Our target is uS7, a protein of the small ribosomal subunit, from Nitratidesulfovibrio vulgaris.

Target sequence: MPRKGPVPRREILPDPLYNSRLVARFINRLMYDGKKGAAEKIFYSALDTLAQKTGEEPLKAFEKAIENVKPHLEVKARRVGGATYQVPMEVRPDRQVSLSLRWLIAYSRSRGEKGMVSKLSAELLDAFNNRGGAVKKKEDTHRMAEANKAFAHYRW

The site brings together a pair of strands, the C-terminal helix and the tail beyond it. Against it we set a helical minibinder of 73 residues, which begins without a reliable pose.

Starting binder: SDEERKKLIEALEIMLSFYKEGAEDFRELLKVMISLLKKGKTEEAKKYKKEYEKKMGEGFKELQKIQAESGKQ

Co-folded model of the target and the binder:
């Protein structure tokens, strides 16, 4: 008798407004202390502002901001001979999404605007326009990784 | 070739700009190699890198293998 153990694959439920798992993932990462309602309020308000300022459909503007922040190459620190070195690695697709969400939220929180709605909408708008803190982090990540890759592949 | 040398200098300078703290031995390697390569002393840069590898022993050679293998994936 073949054994199919009950291994539930718990897909995150889509968000209630856009029916999007990506939005749901963002809201979950934005959430403090399990306060999902507060995080939803912040996110949806910021997305409305993003849509108004870009003239784009809210979800499409958000997805473009995410795409501009996704890294494709990064370095991983490795300890070798008592020193730390940066090893270039291609970024797996799910990690690309995870990093983009992490950076957008982190760089939103570090902004100077008053209130999280203003901070998040400003960072999303910058990312939509391929600028801002999260995009700069992606660009720096790529520059470091490409340089390490070129050094490793140089033929002596 | 001069083109390969110039590309390597650029890569080393980028790496050095990101290694601002820690890894002082590696930063020194990068600085010395950049200086030698800018003077056209490619064989001296190669020799210096090999001496650095000898000092660091198996650790540096393993790093090069890991970096080369990562570039194939």
């Amino acid at each position: 008798m073949p054994r199919k153990g009950p291994v539930p694959r718990r897909e995150i439920l889509p968000d209630p407004l856009y029916n999007s798992r990506l939005v749901a993932r963002f809201i979950n990462r934005l959430m403090y202390d399990g306060k999902k309602g507060a995080a939803e309020k912040i996110f949806y308000s910021a997305l409305d502002t993003l849509a108004q300022k870009t003239g784009e459909e809210p979800l499409k503007a958000f997805e473009k901001a995410i795409e501009n922040v996704k890294p494709h190459l990064e370095v991983k620190a490795r300890r070798v001979g008592g020193a730390t070195y940066q090893v270039p690695m291609e970024v797996r697709p799910d990690r690309q999404v995870s990093l983009s969400l992490r950076w957008l939220i982190a760089y939103s929180r570090s902004r100077g605007e008053k209130g999280m709605v203003s901070k998040l909408s400003a960072e999303l708008l910058d990312a939509f326009n391929n600028r801002g803190g999260a995009v700069k982090k992606k660009e720096d990540t790529h520059r470091m990784a490409e340089a390490n890759k070129a050094f490793a592949h140089y033929r002596w | 070739s001069d083109e390969e040398r110039k590309k390597l200098i650029e890569a080393l300078e980028i790496m050095l700009s990101f290694y601002k703290e820690g890894a002082e031995d590696f930063r020194e390697l990068l600085k010395v190699m950049i200086s030698l390569l800018k003077k056209g002393k490619t064989e001296e840069a190669k020799k210096y890198k090999k001496e650095y590898e000898k000092k660091m022993g198996e650790g540096f050679k393993e790093l090069q293998k890991i970096q080369a293998e990562s570039g194939k994936q």

Every structure here is computed, and each change in binding is a model's judgment of the predicted interface, not a measurement. Edits are always to the binder, and each mutant is built on and compared with the template, the best design so far.

## Mutant 1

We begin with K49Y and M56Q, in the third helix, which are expected to help greatly. A pose now emerges, with the binder's Tyr49 lying against the target's Phe151 and Trp156, and Gln56 just brushing the target's Tyr85. A ring plausibly suits that aromatic patch better than a charged lysine, though either edit could contribute. This becomes the template.

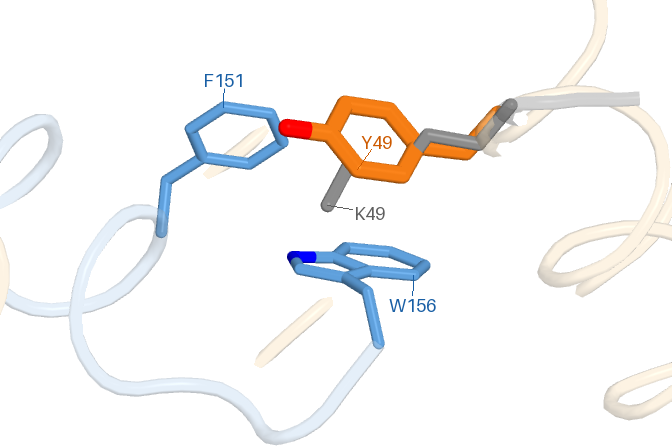
K49Y beside the target's Phe151 and Trp156, with the old side chain in gray, the new in orange and target residues in blue. In every panel, a dashed line is a polar contact in that particular model; the text goes by what most predictions agree on, which may be fewer bonds.

## Mutant 2

Y52G and G59Y are expected to hurt badly. In the template, Tyr52 hydrogen-bonds to the target's Tyr85, and Gly59 grazes the target's Val80. Now the model cannot place the binder reliably. Losing the bond, loosening a helix with glycine, or crowding Val80 could each be responsible.

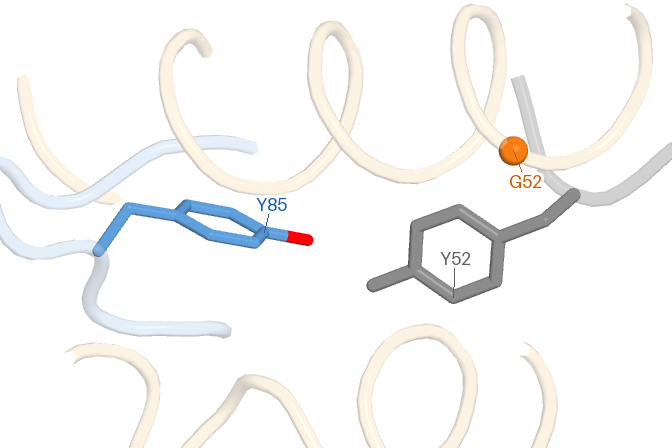
Y52G near the target's Tyr85, with the mutant laid onto the earlier pose.

## Mutant 3

With I14M and Q56M, we expect severe harm. The binder gives up Ile14, which rests on the target's Arg143 and Ala147, and returns to its original Met56. The pose dissolves. Glutamine at 56 may matter more than its faint contact suggests, or the flexible Met14 may fit poorly.

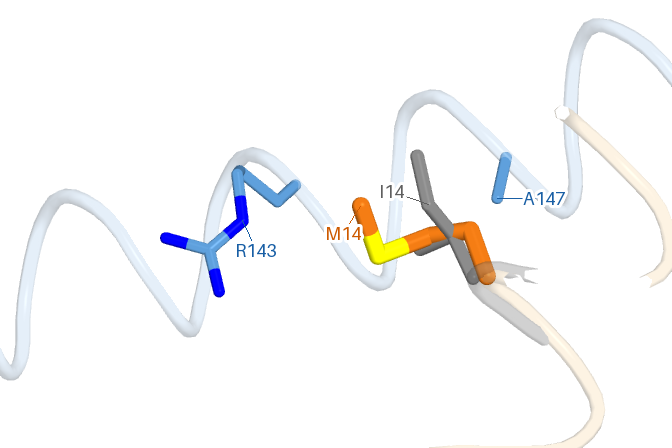
I14M beside the target's Arg143 and Ala147.

## Mutant 4

Next come K50R and Q67M, which are expected to help. Where Lys50 leaned on the target's Trp156, arginine hydrogen-bonds to that residue's backbone. The binder's Met67 gives up glutamine's bond to the backbone of the target's Gln86, but keeps touching Val87 and Pro88 and adds Ala152. These nonpolar neighbors seem a natural match for methionine. Both edits enter the template.

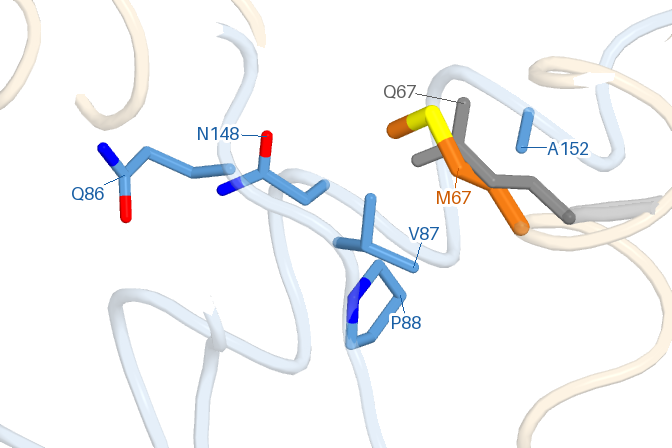
Q67M among the target's Gln86, Val87, Pro88 and Ala152.

## Mutant 5

F26T, Y49W and K72F together are expected to hurt a great deal. Unlike Phe26, threonine fails to reach the target's Tyr85 and Phe151, and the binder's Tyr19 also loses Tyr85. Trp49 keeps tyrosine's partners, while Phe72 gains the target's Leu73, Pro88, Lys149 and His153. Apparently, new packing at the edge cannot offset losses in the center.

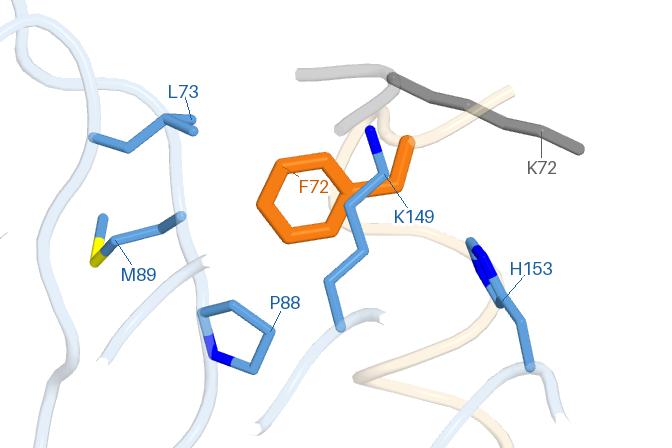
K72F near the target's Leu73, Pro88, Lys149 and His153, with the old binder laid onto the new pose.

## Mutant 6

A11Q and Q73Y are expected to hurt. The binder's Ala11 sits snugly on the target's Ala147, whereas glutamine only skims Ala147 and Ala150, perhaps because the gap suits something small. Tyr73, like the glutamine before it, hardly reaches the target's Glu90. Elsewhere, the binder's Met67 loses the target's Ala152.

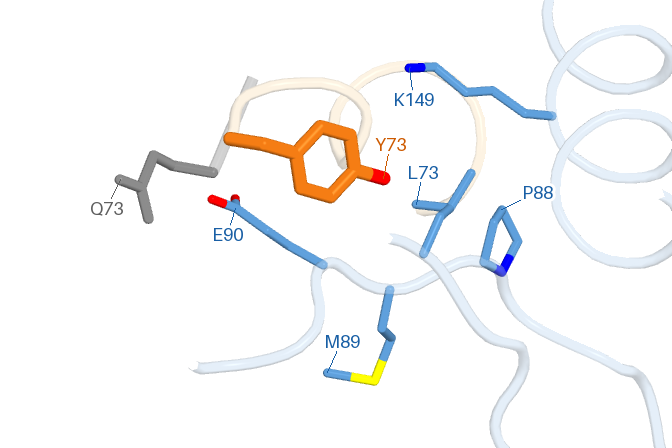
Q73Y near the target's Glu90, with the old binder laid onto the new pose.

## Mutant 7

For K46M, Y49I and R50W, the expectation is heavy damage. All three positions face the target's tail: Lys46 lies against Tyr154 and Trp156, Tyr49 against Phe151 and Trp156, and Arg50 bonds to the Trp156 backbone. With them replaced, no dependable pose remains, so hydrophobic character alone seems insufficient here.

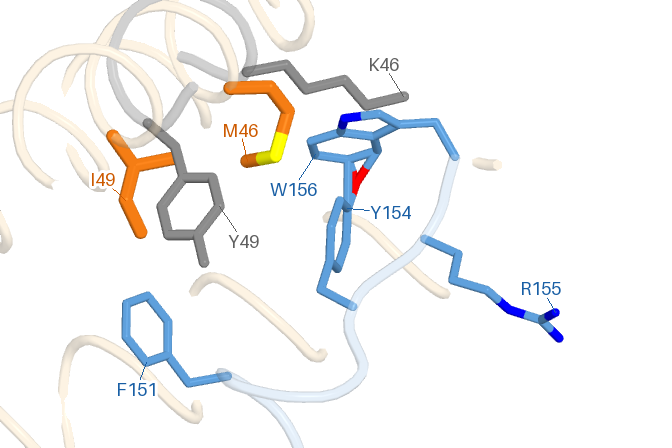
K46M and Y49I beside the target's Phe151, Tyr154 and Trp156.

## Mutant 8

I14Y and F18W, in the first helix, are expected to hurt. Tyr14 keeps the target's Arg143, trades Ala147 for Met144, and hydrogen-bonds to the backbone of Asp140. Trp18 rests on Met144 just as phenylalanine did. These contacts look reasonable and do not readily explain the decline.

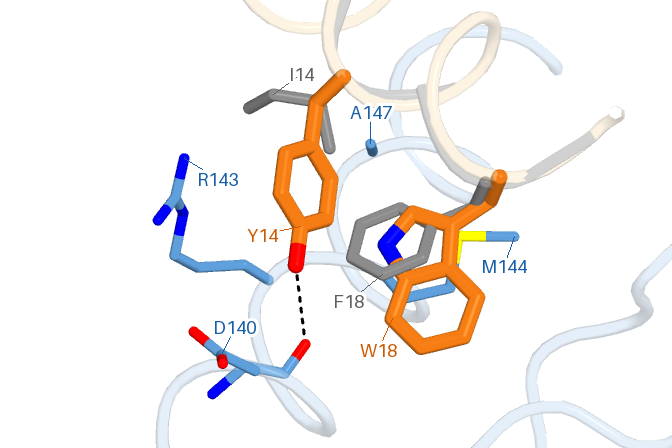
I14Y and F18W along the target's Asp140, Arg143, Met144 and Ala147.

## Mutant 9

Now take D25E, E53A and I66Y, which are expected to help. Binder positions 25 and 53 make no lasting target contact before or after. Ile66 brushed the target's Arg78 and Val87, and tyrosine brushes only Arg78. Contacts do not explain the gain, although glutamate and alanine generally favor helices and might steady the binder. We carry all three forward.

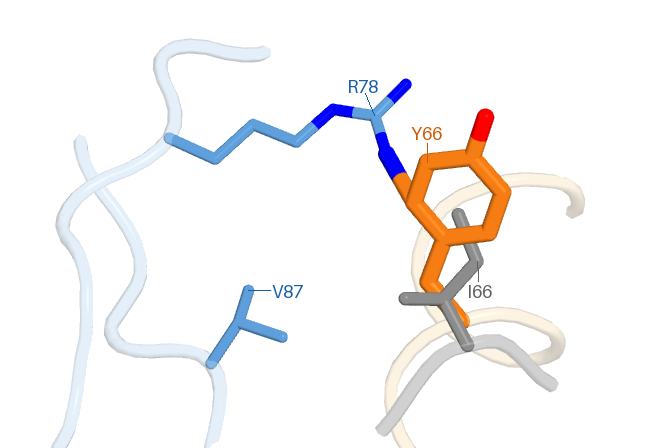
I66Y near the target's Arg78 and Val87.

## Mutant 10

F60L and M67K are expected to do serious harm. Leu60 still meets the target's Tyr85, as phenylalanine did. But where Met67 nestled against the target's Val87, Pro88 and Ala152, lysine merely grazes Pro88 and His153. A charge probably suits this nonpolar patch poorly, though the smaller Leu60 may share the blame.

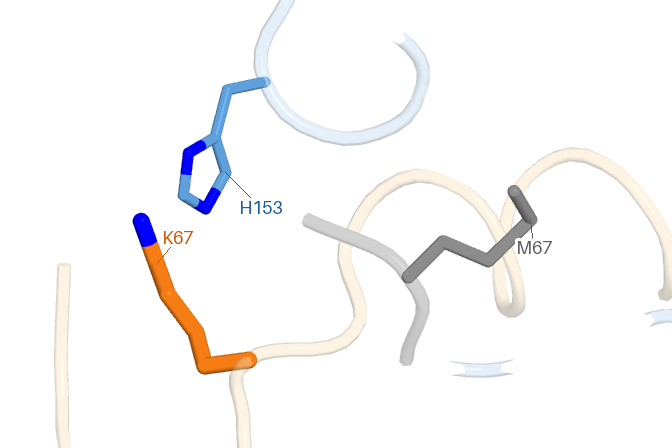
M67K near the target's His153, with the old binder laid onto the new pose.

## Mutant 11

E4I, F18L and F60E are expected to hurt considerably. Ile4 stays on the target's Tyr154, and Leu18 adds Asp140 and Arg143 to phenylalanine's partner, Met144. Glu60 leaves the target's Tyr85 for a salt bridge with Arg155. The pose shifts, pulling the binder's Met15 off the target's Phe151 and its Tyr19 off Tyr85 and Gln86. The new contacts apparently cannot replace the old.

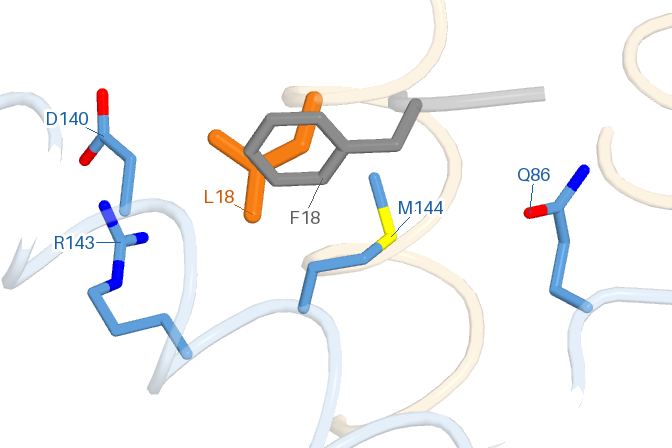
F18L beside the target's Asp140, Arg143 and Met144.

## Mutant 12

With M33L, Y49F and R50K, we expect essentially no change. Leu33 takes over methionine's contact with the target's Trp156, and Phe49 keeps both Phe151 and Trp156. Lys50 loses arginine's backbone bond and only skims Trp156. This suggests that the bond and the Tyr49 hydroxyl are both dispensable. The template stays.

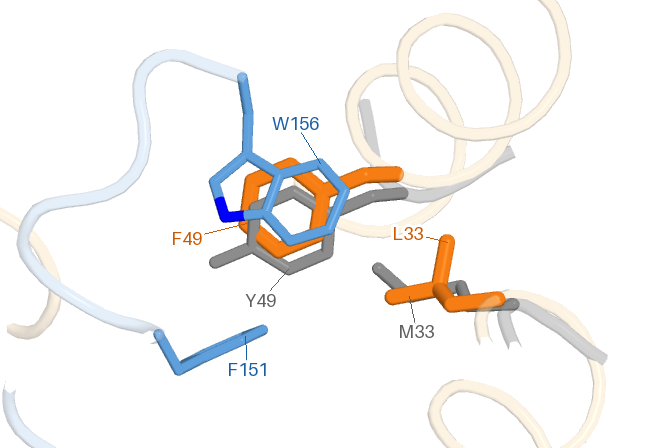
Y49F and M33L against the target's Phe151 and Trp156.

## Mutant 13

Y49E and A68G are expected to hurt sharply. Glu49 abandons the target's Phe151 and Trp156, and Gly68 loses alanine's backbone bond to the target's His153, only brushing Ala152. The binder's Lys46 and Arg50 lose tail contacts too. A carboxylate seems a poor substitute for the ring, and glycine may loosen the fourth helix.

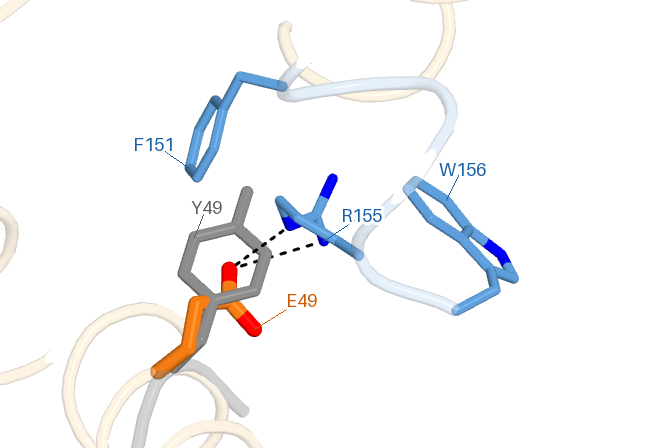
Y49E near the target's Phe151, Arg155 and Trp156.

## Mutant 14

The combination of Y19D, T42W and Y66Q is expected to hurt. The binder's Tyr19 reaches from a loop to lie on the target's Tyr85 and Gln86, bonding to the Gln86 backbone. The shorter aspartate scarcely reaches Gln86. Positions 42 and 66 make at most faint contacts either way, so the lost tyrosine is the likeliest cause.

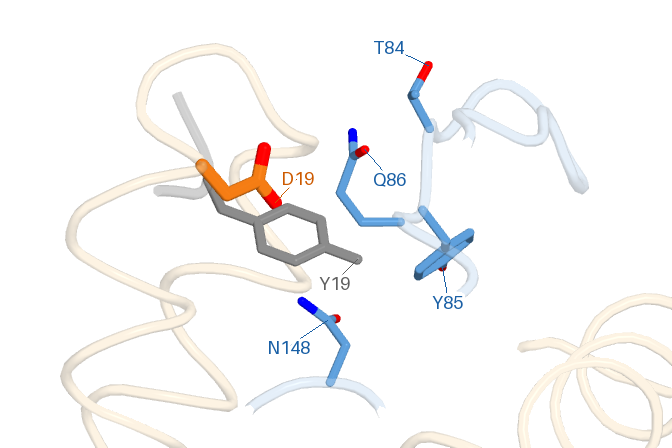
Y19D beside the target's Tyr85 and Gln86.

## Mutant 15

From M15E and Y19P we expect a large loss. The binder's Met15 spans the target's Ala147, Asn148 and Phe151, while glutamate offers only a hydrogen bond to Asn148. Pro19 keeps none of tyrosine's hold on the target's strand. One polar bond seemingly cannot pay for so much lost packing.

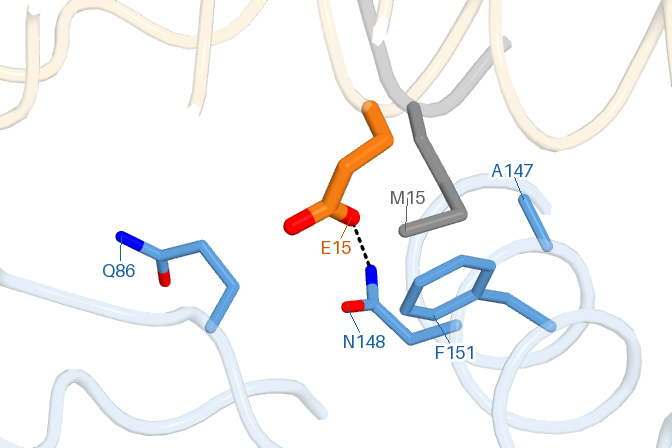
M15E near the target's Ala147, Asn148 and Phe151.

## Mutant 16

Y19Q and L63Q are expected to hurt badly. Gln19 has no steady partner, though Gln63 keeps leucine's contacts with the target's Val80 and Tyr85. The binder's Phe26 loses the target's Tyr85 and Phe151, and its Tyr52 no longer bonds to Tyr85. The residues around that target ring appear to support one another.

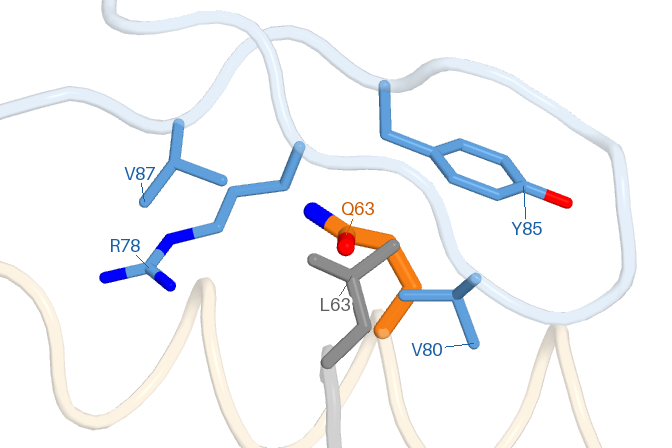
L63Q beside the target's Val80 and Tyr85.

## Mutant 17

Y49K, R50K and Y66I restore three starting residues and are expected to hurt greatly. Lys49 touches the target's Phe151 and bonds to its backbone, but loses Trp156. Lys50 lets go of Trp156 too, while Ile66 remains peripheral. Since lysine at 50 was tolerated alongside Phe49, the missing ring is the main suspect, though position 66 may contribute.

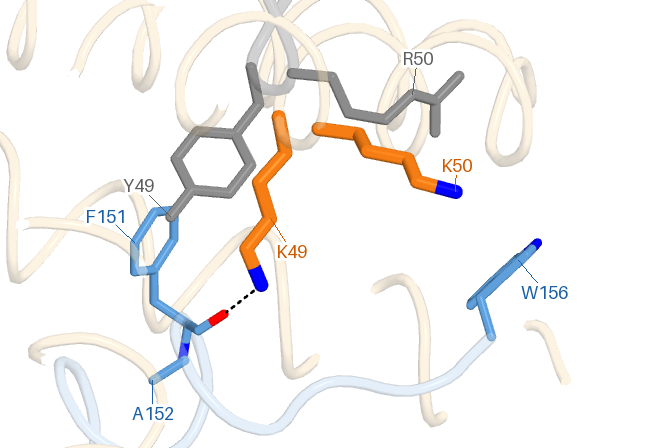
Y49K and R50K near the target's Phe151 and Trp156.

## What this target wants

The best design is mutant 9, carrying D25E, K49Y, K50R, E53A, M56Q, I66Y and Q67M. It has a confidently modelled interface and is expected to bind far better than the start.

Final binder: SDEERKKLIEALEIMLSFYKEGAEEFRELLKVMISLLKKGKTEEAKKYYREYAKKQGEGFKELQKYMAESGKQ

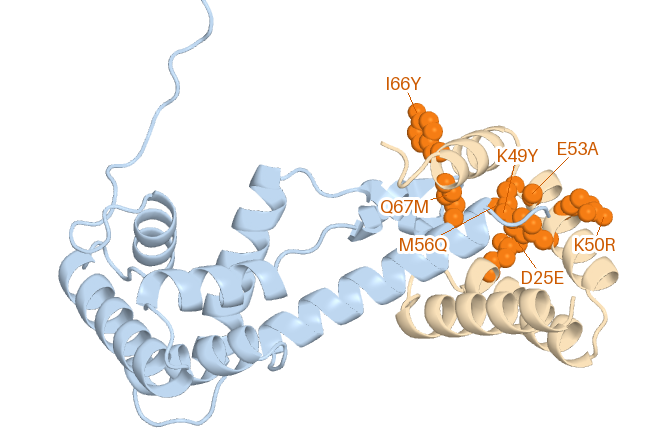
The final complex, with the target in pale blue, the binder in pale orange and side chains that differ from the start as orange spheres.

The predictions favor covering the target's exposed aromatic residues, although edits always came in groups, so each preference is an inference. For the target's Phe151 and Trp156, they favor tyrosine or phenylalanine at binder position 49, supported by Met15, Lys46 and methionine or leucine at 33. Around the target's Tyr85, they favor keeping the binder's Tyr19, Phe26, Tyr52, Phe60 and Leu63, with Gln56 nearby. The binder's small Ala11 and nonpolar Ile14 and Phe18 suit the target's helix, while its Met67 suits the patch formed by Val87, Pro88 and Ala152.

The predictions discourage charges at binder positions 15, 49, 60 and 67, extra bulk at 11, 14 and 18, and new glycines within helices. Above all, they disfavor trading central packing for an isolated hydrogen bond, a salt bridge or a new contact at the rim.